The target is the cytochrome c oxidase assembly factor Coa1 family protein from Empedobacter stercoris.

Target sequence: MNRLTSNSDVMKHAMNIINHNPEIRQKLGTDIETDGMYIGNISISNNKGEANITVPIKGTKGTGSAIIVGKKEFDKWIYEKIAVQIDETGEVIQIEKVKE

Starting nanobody, numbered sequentially along the chain: EVQLVESGGGLVQPGGSLRLSCAASGRSISDYNTAWFRQAPGQEREFVAGILSRIDITLYADSVRGRFTNSRDNSKNTLYLQMNSLRAEDTAVYYCAAASPKRIRGFPRAEKYDYWGQGTLVTVSS

Here is the predicted structure of the unmutated complex.
């Protein structure tokens, strides 16, 4: 069962960040969305949470995989790392200093 | 090309611990995405844990999360799998594997890995 439905906005928020990154948009284009099931872990307990996942993604110009590492504190997700690896080139684009 | 040799398997009681090692030679282990797989009799190889080298994160299968710790020591060119709180269902031949770090799509799938060790048997039994 996908645990991203009611109590987790981690995927939606991370995908929004990815879609607004100019370097990622240059490589994958626009309308970047998930392209399969995530691998890794998303867990939530007592208003705490963690995510350490990778998920395939696609845009209008190409495909890749998103990497999302974060923690949830008091209903707020804080990301330690959001990165994208581009399938065509193997390049990793990291979104540095992702806060709040 | 990289050569991989696992060691550390054995017989252990439920609740016990083992530490597996995967010694690499020929190339640096840091040049690859790496993973541990396991295979029980009559089953396909199952992803256990892996490291995405270019991003330096470790991913675990749900069945082992919290019990197993996957790590590497680049100075010894060796991967380690610390297995705690072992259960009968952890009985399997454990393999280490390596693949190009250029693509992570399909990361937990065994067919994406080009280099494999010979395996080491872990038996969890009373």
């Amino acid at each position: 069962m996908n645990r991203l439905t009611s109590n987790s906005d981690v995927m939606k928020h991370a995908m929004n960040i990815i879609n607004h990154n100019p370097e990622i948009r240059q490589k994958l284009g626009t309308d970047i969305e998930t392209d399969g099931m995530y691998i890794g872990n998303i867990s939530i307990s007592n208003n705490k949470g963690e995510a350490n996942i990778t998920v395939p993604i696609k845009g209008t110009k190409g495909t890749g995989s998103a990497i999302i590492v974060g923690k949830k504190e008091f209903d707020k997700w804080i990301y330690e790392k959001i990165a994208v690896q581009i399938d065509e080139t193997g390049e990793v684009i990291q979104i540095e200093k992702v806060k709040e | 090309e990289v050569q991989l040799v696992e060691s550390g398997g054995g017989l252990v009681q439920p609740g016990g611990s083992l530490r597996l090692s995967c010694a690499a030679s020929g190339r640096s282990i840091s040049d690859y995405n790496t993973a541990w797989f396991r295979q029980a009799p009559g089953q396909e190889r199952e992803f256990v844990a892996g490291i995405l080298s270019r991003i330096d994160i470790t991913l675990y299968a749900d069945s082992v999360r919290g019990r197993f710790t996957n790590s590497r020591d680049n100075s010894k060119n060796t991967l380690y799998l610390q297995m705690n709180s072992l259960r009968a269902e952890d009985t399997a031949v454990y393999y280490c594997a390596a693949a190009s770090p250029k693509r992570i799509r399909g990361f937990p799938r065994a067919e994406k890995y080009d280099y494999w060790g010979q395996g080491t048997l872990v038996t969890v039994s009373s």

All structures and binding outcomes described here were computed, and none was measured.

## Step 1: T58Q

The edit T58Q, in the binder's CDR2, was predicted to destabilize the complex greatly. T58 had hydrogen-bonded to target N52 through its backbone, and the variant could not be placed on the target with confidence. Glutamine has the same backbone groups, so the known contact did not explain the loss. The starting design remained the running best.

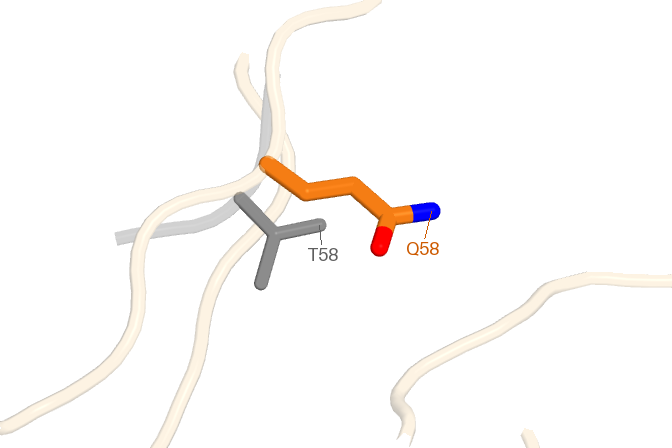
T58Q, with the old side chain gray and the new one orange; target residues are blue in these close-ups, but none is near enough to appear here. Throughout, dashed lines are the polar contacts of just the one model drawn; only those that persist from model to model count as bonds in the text.

## Step 2: I55D and I104V

Pairing I55D in CDR2 with I104V in CDR3 gave a large predicted loss, and both edits were dropped. Binder I55 had lain against target I67, K81 and V92, and binder I104 against target S65, I67 and Q85. No reliable binding pose emerged. Aspartate would bring a charge to a largely nonpolar patch, while valine would cover less surface, but either could have been responsible.

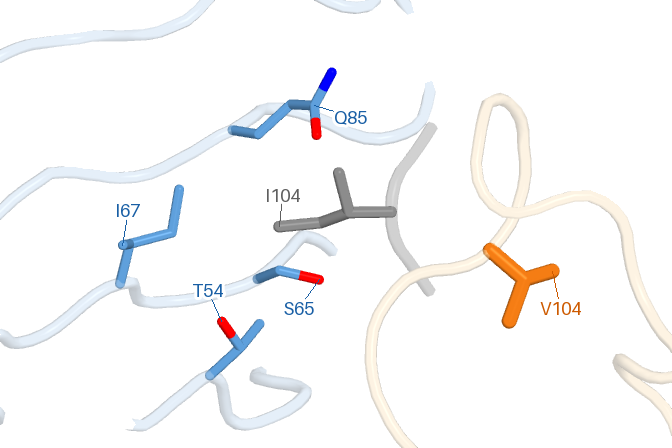
I104V beside target T54, S65, I67 and Q85.

## Step 3: I104S and R105H

The CDR3 edits I104S and R105H were together predicted to be very harmful and were not kept. Binder R105 had formed salt bridges with target D35 and D87 and hydrogen bonds to the backbone of target I57 and G64. Histidine is shorter and mostly uncharged, and serine lacks the nonpolar bulk of I104. Either change might account for the failure to find a convincing pose.

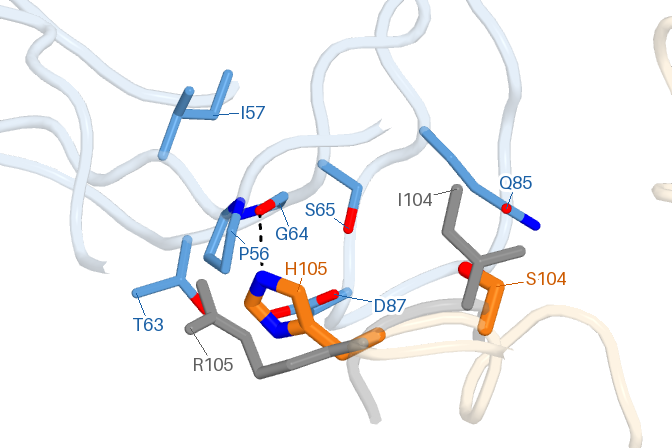
R105H and I104S near target P56, I57, G64, S65, Q85 and D87.

## Step 4: P101I and R105H

A large predicted loss followed when P101I was combined with R105H, so the starting design stayed. Binder P101, in CDR3, had made a backbone hydrogen bond to target Q85. The variant's placement was again uncertain. Its sharing R105H with the previous step cast suspicion on removing the arginine, although that edit was not tested alone.

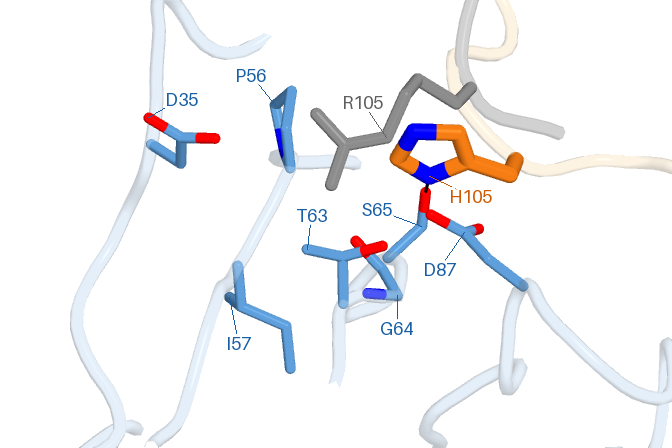
R105H among target D35, P56, I57, G64 and D87.

## Step 5: I57N

The CDR2 edit I57N was predicted to stabilize the complex greatly. Isoleucine had only rested against target I67. Asparagine preserved that contact and added a hydrogen bond to target N52, while neighbouring binder D56 gained a backbone hydrogen bond to target K81. A small amide probably suited this spot, where polar and nonpolar target side chains meet. This variant became the running best.

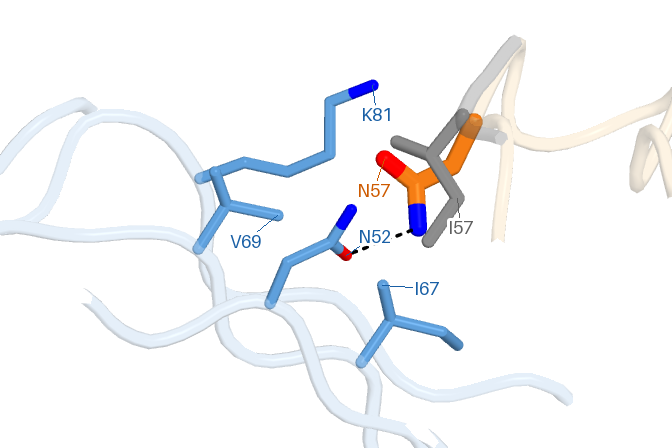
I57N with target N52, I67, V69 and K81.

## Step 6: L52V and R105A

Together, L52V in CDR2 and R105A in CDR3 were predicted to be very harmful, and neither was retained. Binder L52 had merely grazed target T54 and I67, whereas R105 had held its salt bridges and backbone partners and leaned on target P56. The variant had no dependable pose. Alanine can supply neither the charge nor the reach of arginine, making it the likelier cause, though valine may have contributed.

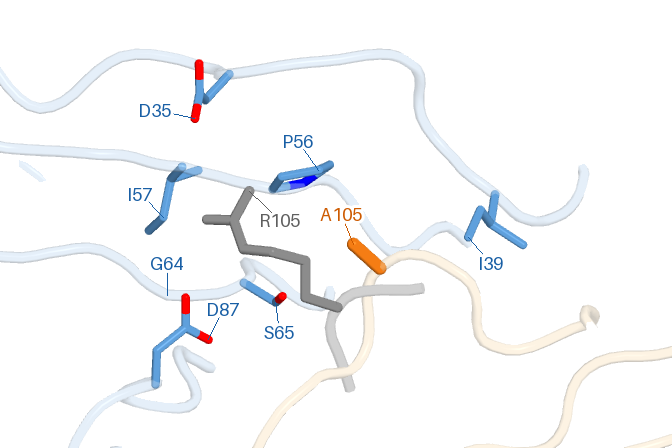
R105A near target D35, P56, I57, G64 and D87.

## Step 7: R54G

R54G, in CDR2, brought a predicted loss and was set aside. Arginine had hydrogen-bonded to the backbone of target G90, but glycine only brushed target V92. Binder N33 and S53 found hydrogen bonds to target Q85, while binder I55 and D56 lost their backbone bonds to target K81, and P101 lost its bond to Q85. The new contacts apparently did not make up for the old ones.

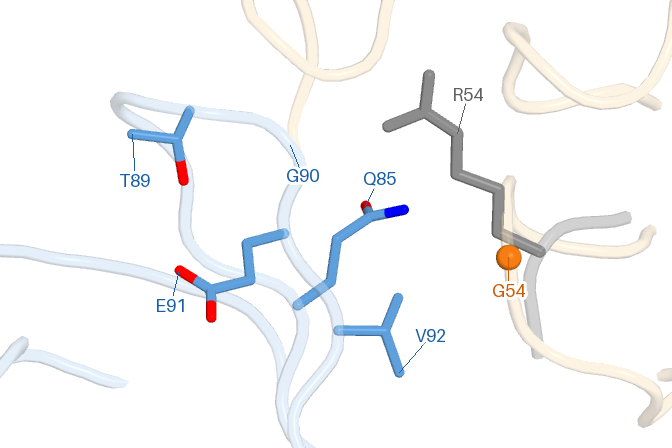
R54G beside target Q85, T89, G90 and V92.

## Step 8: R54K

The edit R54K was predicted to destabilize the complex, leaving the running best unchanged. Lysine maintained the hydrogen bond to the backbone of target G90 and also lay against target V92, so the contacts offered no clear explanation. A positive charge and that bond were seemingly not enough to replace arginine.

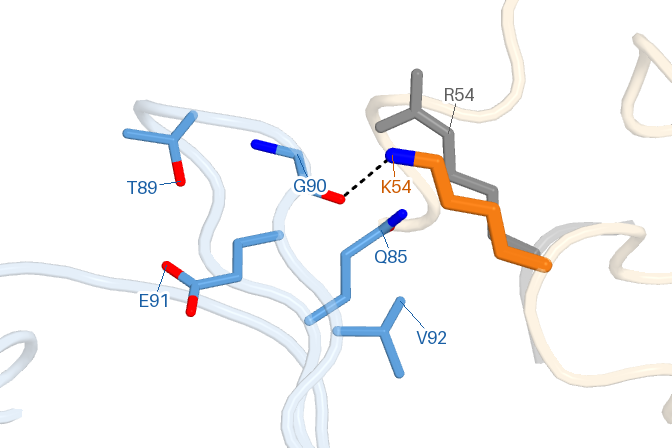
R54K beside target Q85, T89, G90 and V92.

## Step 9: P101L and K102L

The CDR3 pair P101L and K102L was predicted to be harmless, with no real advantage, and was not adopted. Binder L101 retained the backbone hydrogen bond to target Q85. L102 gave up lysine's backbone bond to Q85 and touched target Q85, D87, T89 and G90 only lightly. Binder R54 meanwhile settled against target G90 and V92, which may have offset that change.

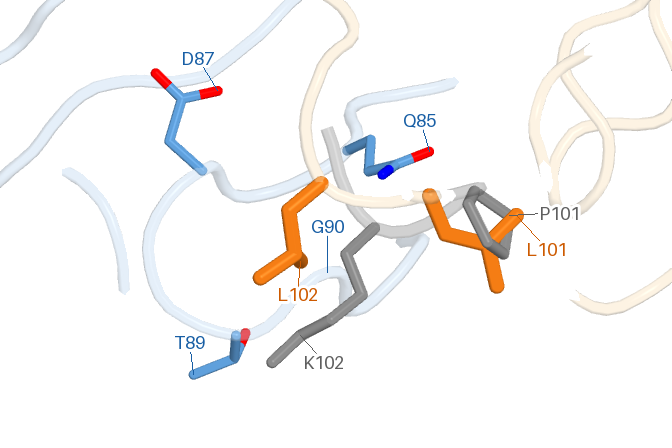
K102L and P101L near target Q85, D87, T89 and G90.

## Step 10: L52Y and I55Y

Making L52Y and I55Y together in CDR2 produced a large predicted loss, and the pair was discarded. Binder I55 had fitted against target I67, Q85 and V92, with L52 lightly touching target T54 and I67. No trustworthy pose was found for the variant. The aromatic rings may have been too bulky for this stretch of target strands, but their effects could not be separated.

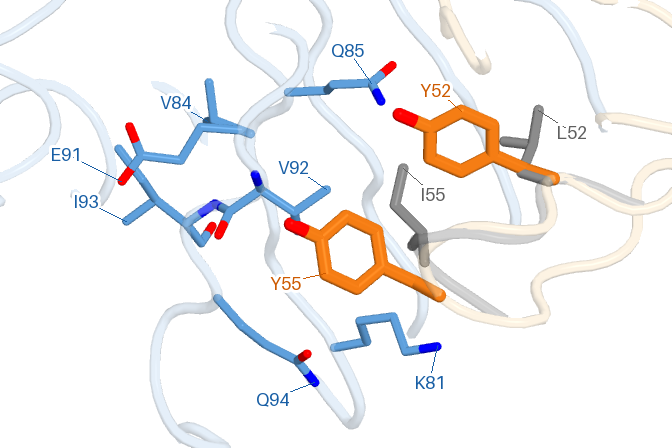
I55Y and L52Y, with the variant laid onto the earlier design's pose, near target K81, V84, Q85 and V92.

## Step 11: L59F and K102R

L59F in CDR2, joined by K102R in CDR3, was predicted to destabilize the complex severely and went no further. Phenylalanine contacted target I39 and T54 instead of leucine's partner, target N52. R102 lost the backbone bond to target Q85 and only skimmed target D87 and E88, forming no salt bridge. Binder I55 also left target I67, and the backbone bonds from binder I55 and D56 to target K81 disappeared. Despite some new contacts, the pair seemed to disturb the seating of CDR2.

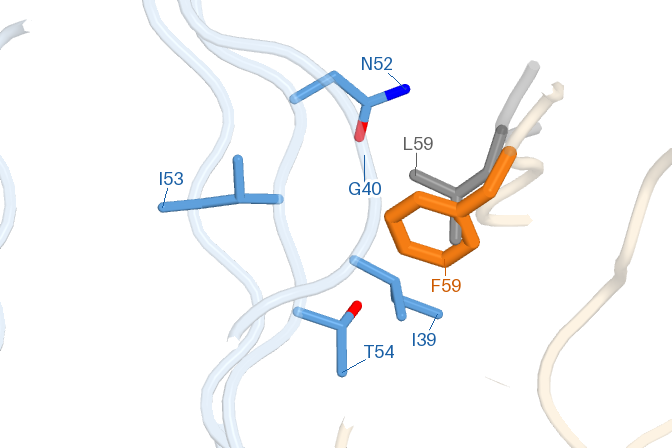
L59F with target I39, G40, N52, I53 and T54.

## Step 12: L59V and K102V

The combination of L59V and K102V was predicted to be harmful, so the running best stood. Binder V59 lay against target I39 rather than N52, and V102 kept the backbone bond to target Q85 but no longer leaned on target G90. Binder P101 lost its own bond to Q85, and binder R105 traded packing on target P56 for packing on D87. With changes in both loops, neither edit could be singled out.

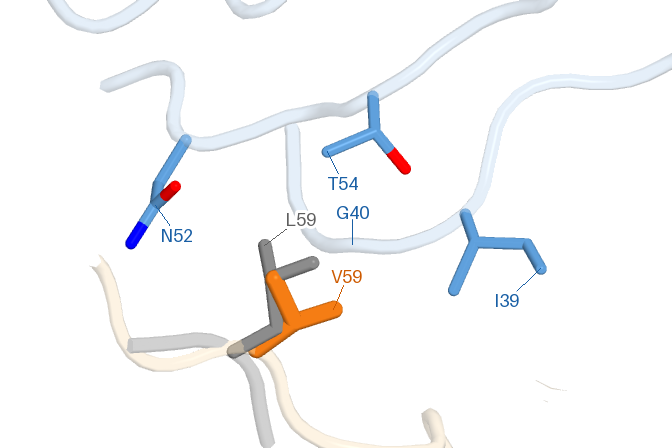
L59V near target I39, G40, N52 and T54.

## Step 13: N57L

With N57L the result was a predicted loss, and asparagine was retained. Leucine could not make the hydrogen bond to target N52 and had only glancing contact with target I53, I67 and V69. Binder T58 and L59 also lost their hold on N52, and binder D56 its bond to target K81. As both leucine and isoleucine fared worse than asparagine, the amide probably helped secure this part of CDR2.

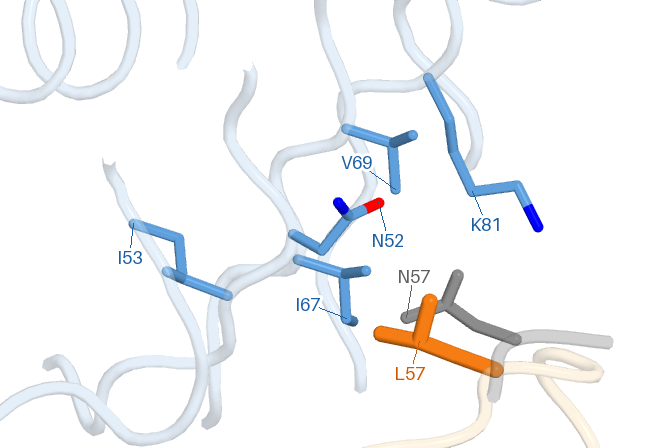
N57L among target N52, I53, I67, V69 and K81.

## Step 14: T58L

T58L was predicted to be harmless but offered no gain, so it was not carried forward. The backbone hydrogen bond to target N52 survived, although binder L59 came away from N52 and framework R65 lost its hydrogen bond to target N41. Position 58 appeared to bind through its main chain. That left unexplained why glutamine had done so poorly in the starting design.

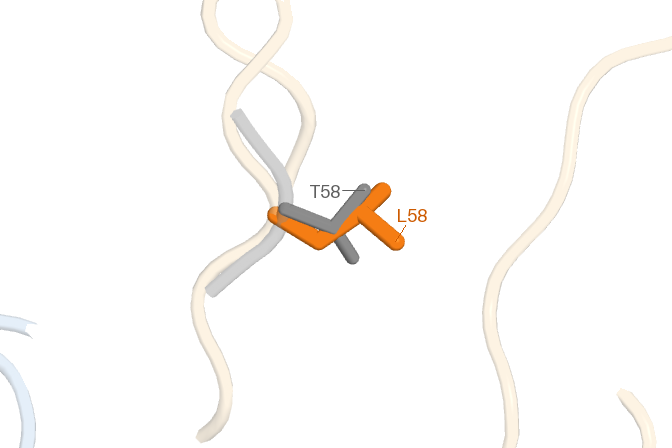
T58L, with no target residue close enough to be drawn.

## Step 15: L59V and P101R

L59V together with P101R gave a predicted gain. Binder V59 stayed against target N52 and added target I53. R101 replaced proline's backbone bond to target Q85 with a hydrogen bond to the backbone of target T89, and it lay along target G90.

The effects spread further. Framework F47 met target I39, and binder L52 settled onto target T54 and S65, while the hydrogen bonds from binder R54 to target G90 and from binder I55 and D56 to target K81 were lost. This suggested a better overall fit that outweighed the lost bonds. Both edits entered the running best.

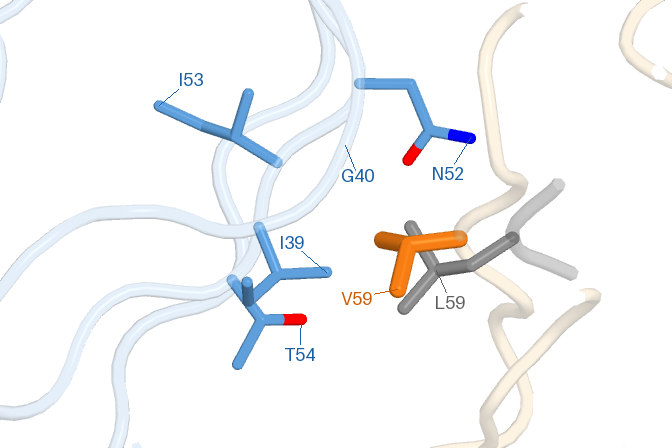
L59V beside target I39, G40, N52, I53 and T54.

## Step 16: V59L

The reversal V59L, with R101 left in place, was predicted to be very harmful. Leucine touched target I39 and N52 but not I53. Binder F47 lost target I39, and binder L52 lost target T54 and S65, even as the older hydrogen bonds from binder R54 and I55 returned. In this background the smaller valine probably let its neighbours approach the target, and it was kept.

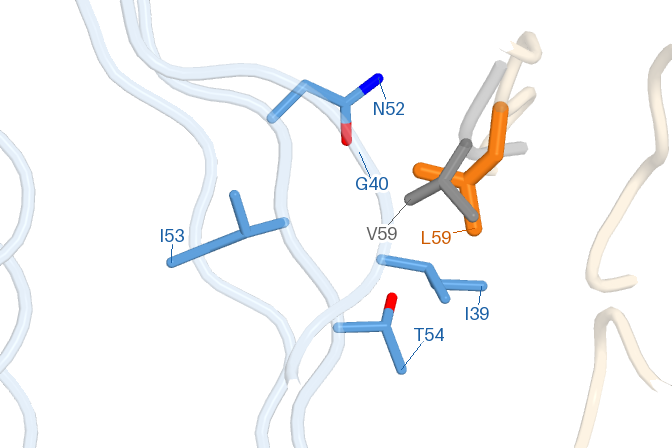
V59L beside target I39, G40, N52, I53 and T54.

## Step 17: L52I

A large predicted loss came from L52I, which was rejected. Binder L52 had by now spanned target T54, S65, I67 and Q85, whereas isoleucine reached only T54. Binder S53 and R54 also lost hydrogen bonds to target Q85. The two side chains are equal in size, so shape was the likely cause: isoleucine branches closer to the backbone and may have fitted the site less well.

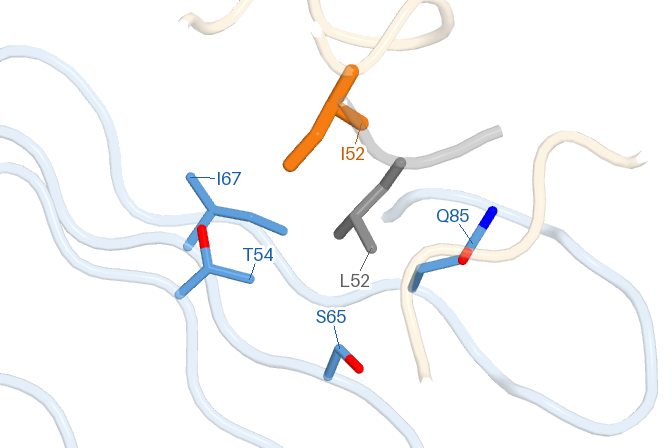
L52I with target T54, S65, I67 and Q85.

## Step 18: R101P

Restoring proline through R101P, while keeping V59, was predicted to destabilize the complex, and arginine stayed. Proline lost the hydrogen bond to target T89 and the contact with target G90, making only faint contact with target Q85 and D87. Binder R54 came off G90 as well. Arginine's reach toward this target loop probably mattered. Taken with step 16, the result showed that the predicted gain depended on both V59 and R101.

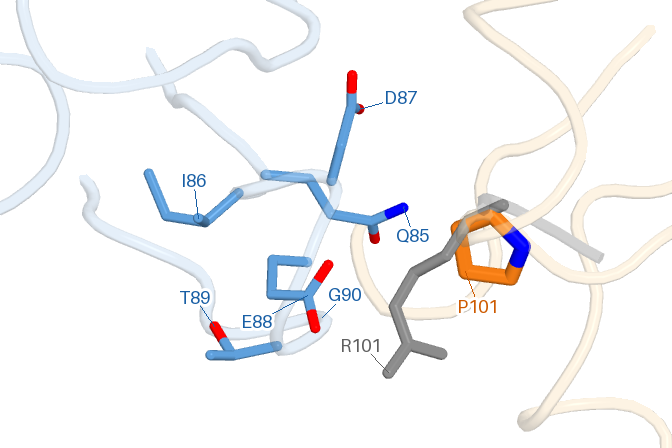
R101P near target Q85, D87, T89 and G90.

## Step 19: R54P

R54P was predicted to be harmful and was not taken up. Binder R54 had made a backbone hydrogen bond to target Q85 and rested on target G90, but proline held no lasting contact. The binder shifted, and its L52 lost target T54, S65 and I67. Proline restricts the main chain and lacks a backbone NH, which may have added to the cost of removing arginine seen with glycine and lysine.

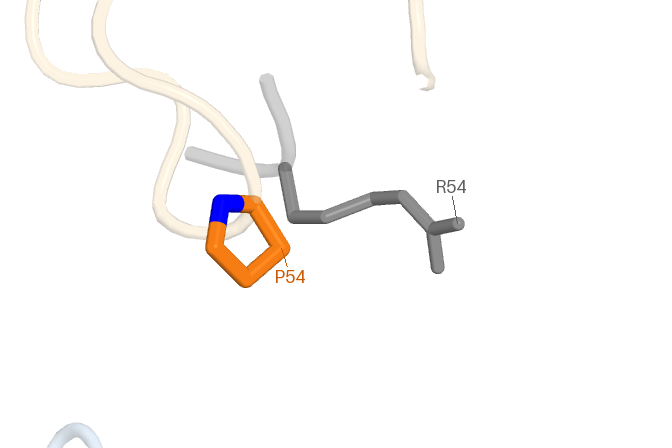
R54P, with the old binder laid onto the new pose and no target residue close enough to be drawn.

## The design and its interface

The best design overall was that of step 15, carrying I57N, L59V and P101R. It represented a large predicted gain over the start, with moderate confidence in the modelled interface.

Final sequence: EVQLVESGGGLVQPGGSLRLSCAASGRSISDYNTAWFRQAPGQEREFVAGILSRIDNTVYADSVRGRFTNSRDNSKNTLYLQMNSLRAEDTAVYYCAAASRKRIRGFPRAEKYDYWGQGTLVTVSS

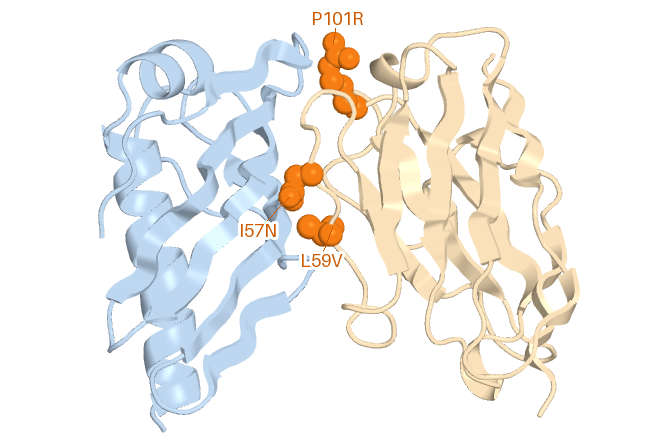
The whole final complex, with the target pale blue, the binder pale orange and the side chains changed by I57N, L59V and P101R as orange spheres.

Against the target's strands, the predictions favored aliphatic side chains of particular shape: leucine at binder position 52 over target T54, S65, I67 and Q85, and isoleucine at 55 against target I67, A83, Q85 and V92. Beside target N52 they favored asparagine at binder 57, supported by the backbone of 58. Valine was preferred at 59 when accompanied by arginine at 101.

Near the target's loops, the predictions favored arginine. Binder R54 lay on target G90, binder R101 reached the backbone of target T89, and binder R105 paired with target D35 and D87. Every variant lacking R105 lost a reliable pose, though each carried a second edit.

The predictions argued against isoleucine at binder 52, nonpolar replacements for N57, glutamine at 58, and any tested substitute for R54, even lysine. Evidence from paired edits also discouraged aromatic rings at 52, 55 and 59, aspartate at 55 and smaller side chains at 104. Above all, they favored residues that fitted together, since L59V featured in a predicted loss with one partner and a predicted gain with another.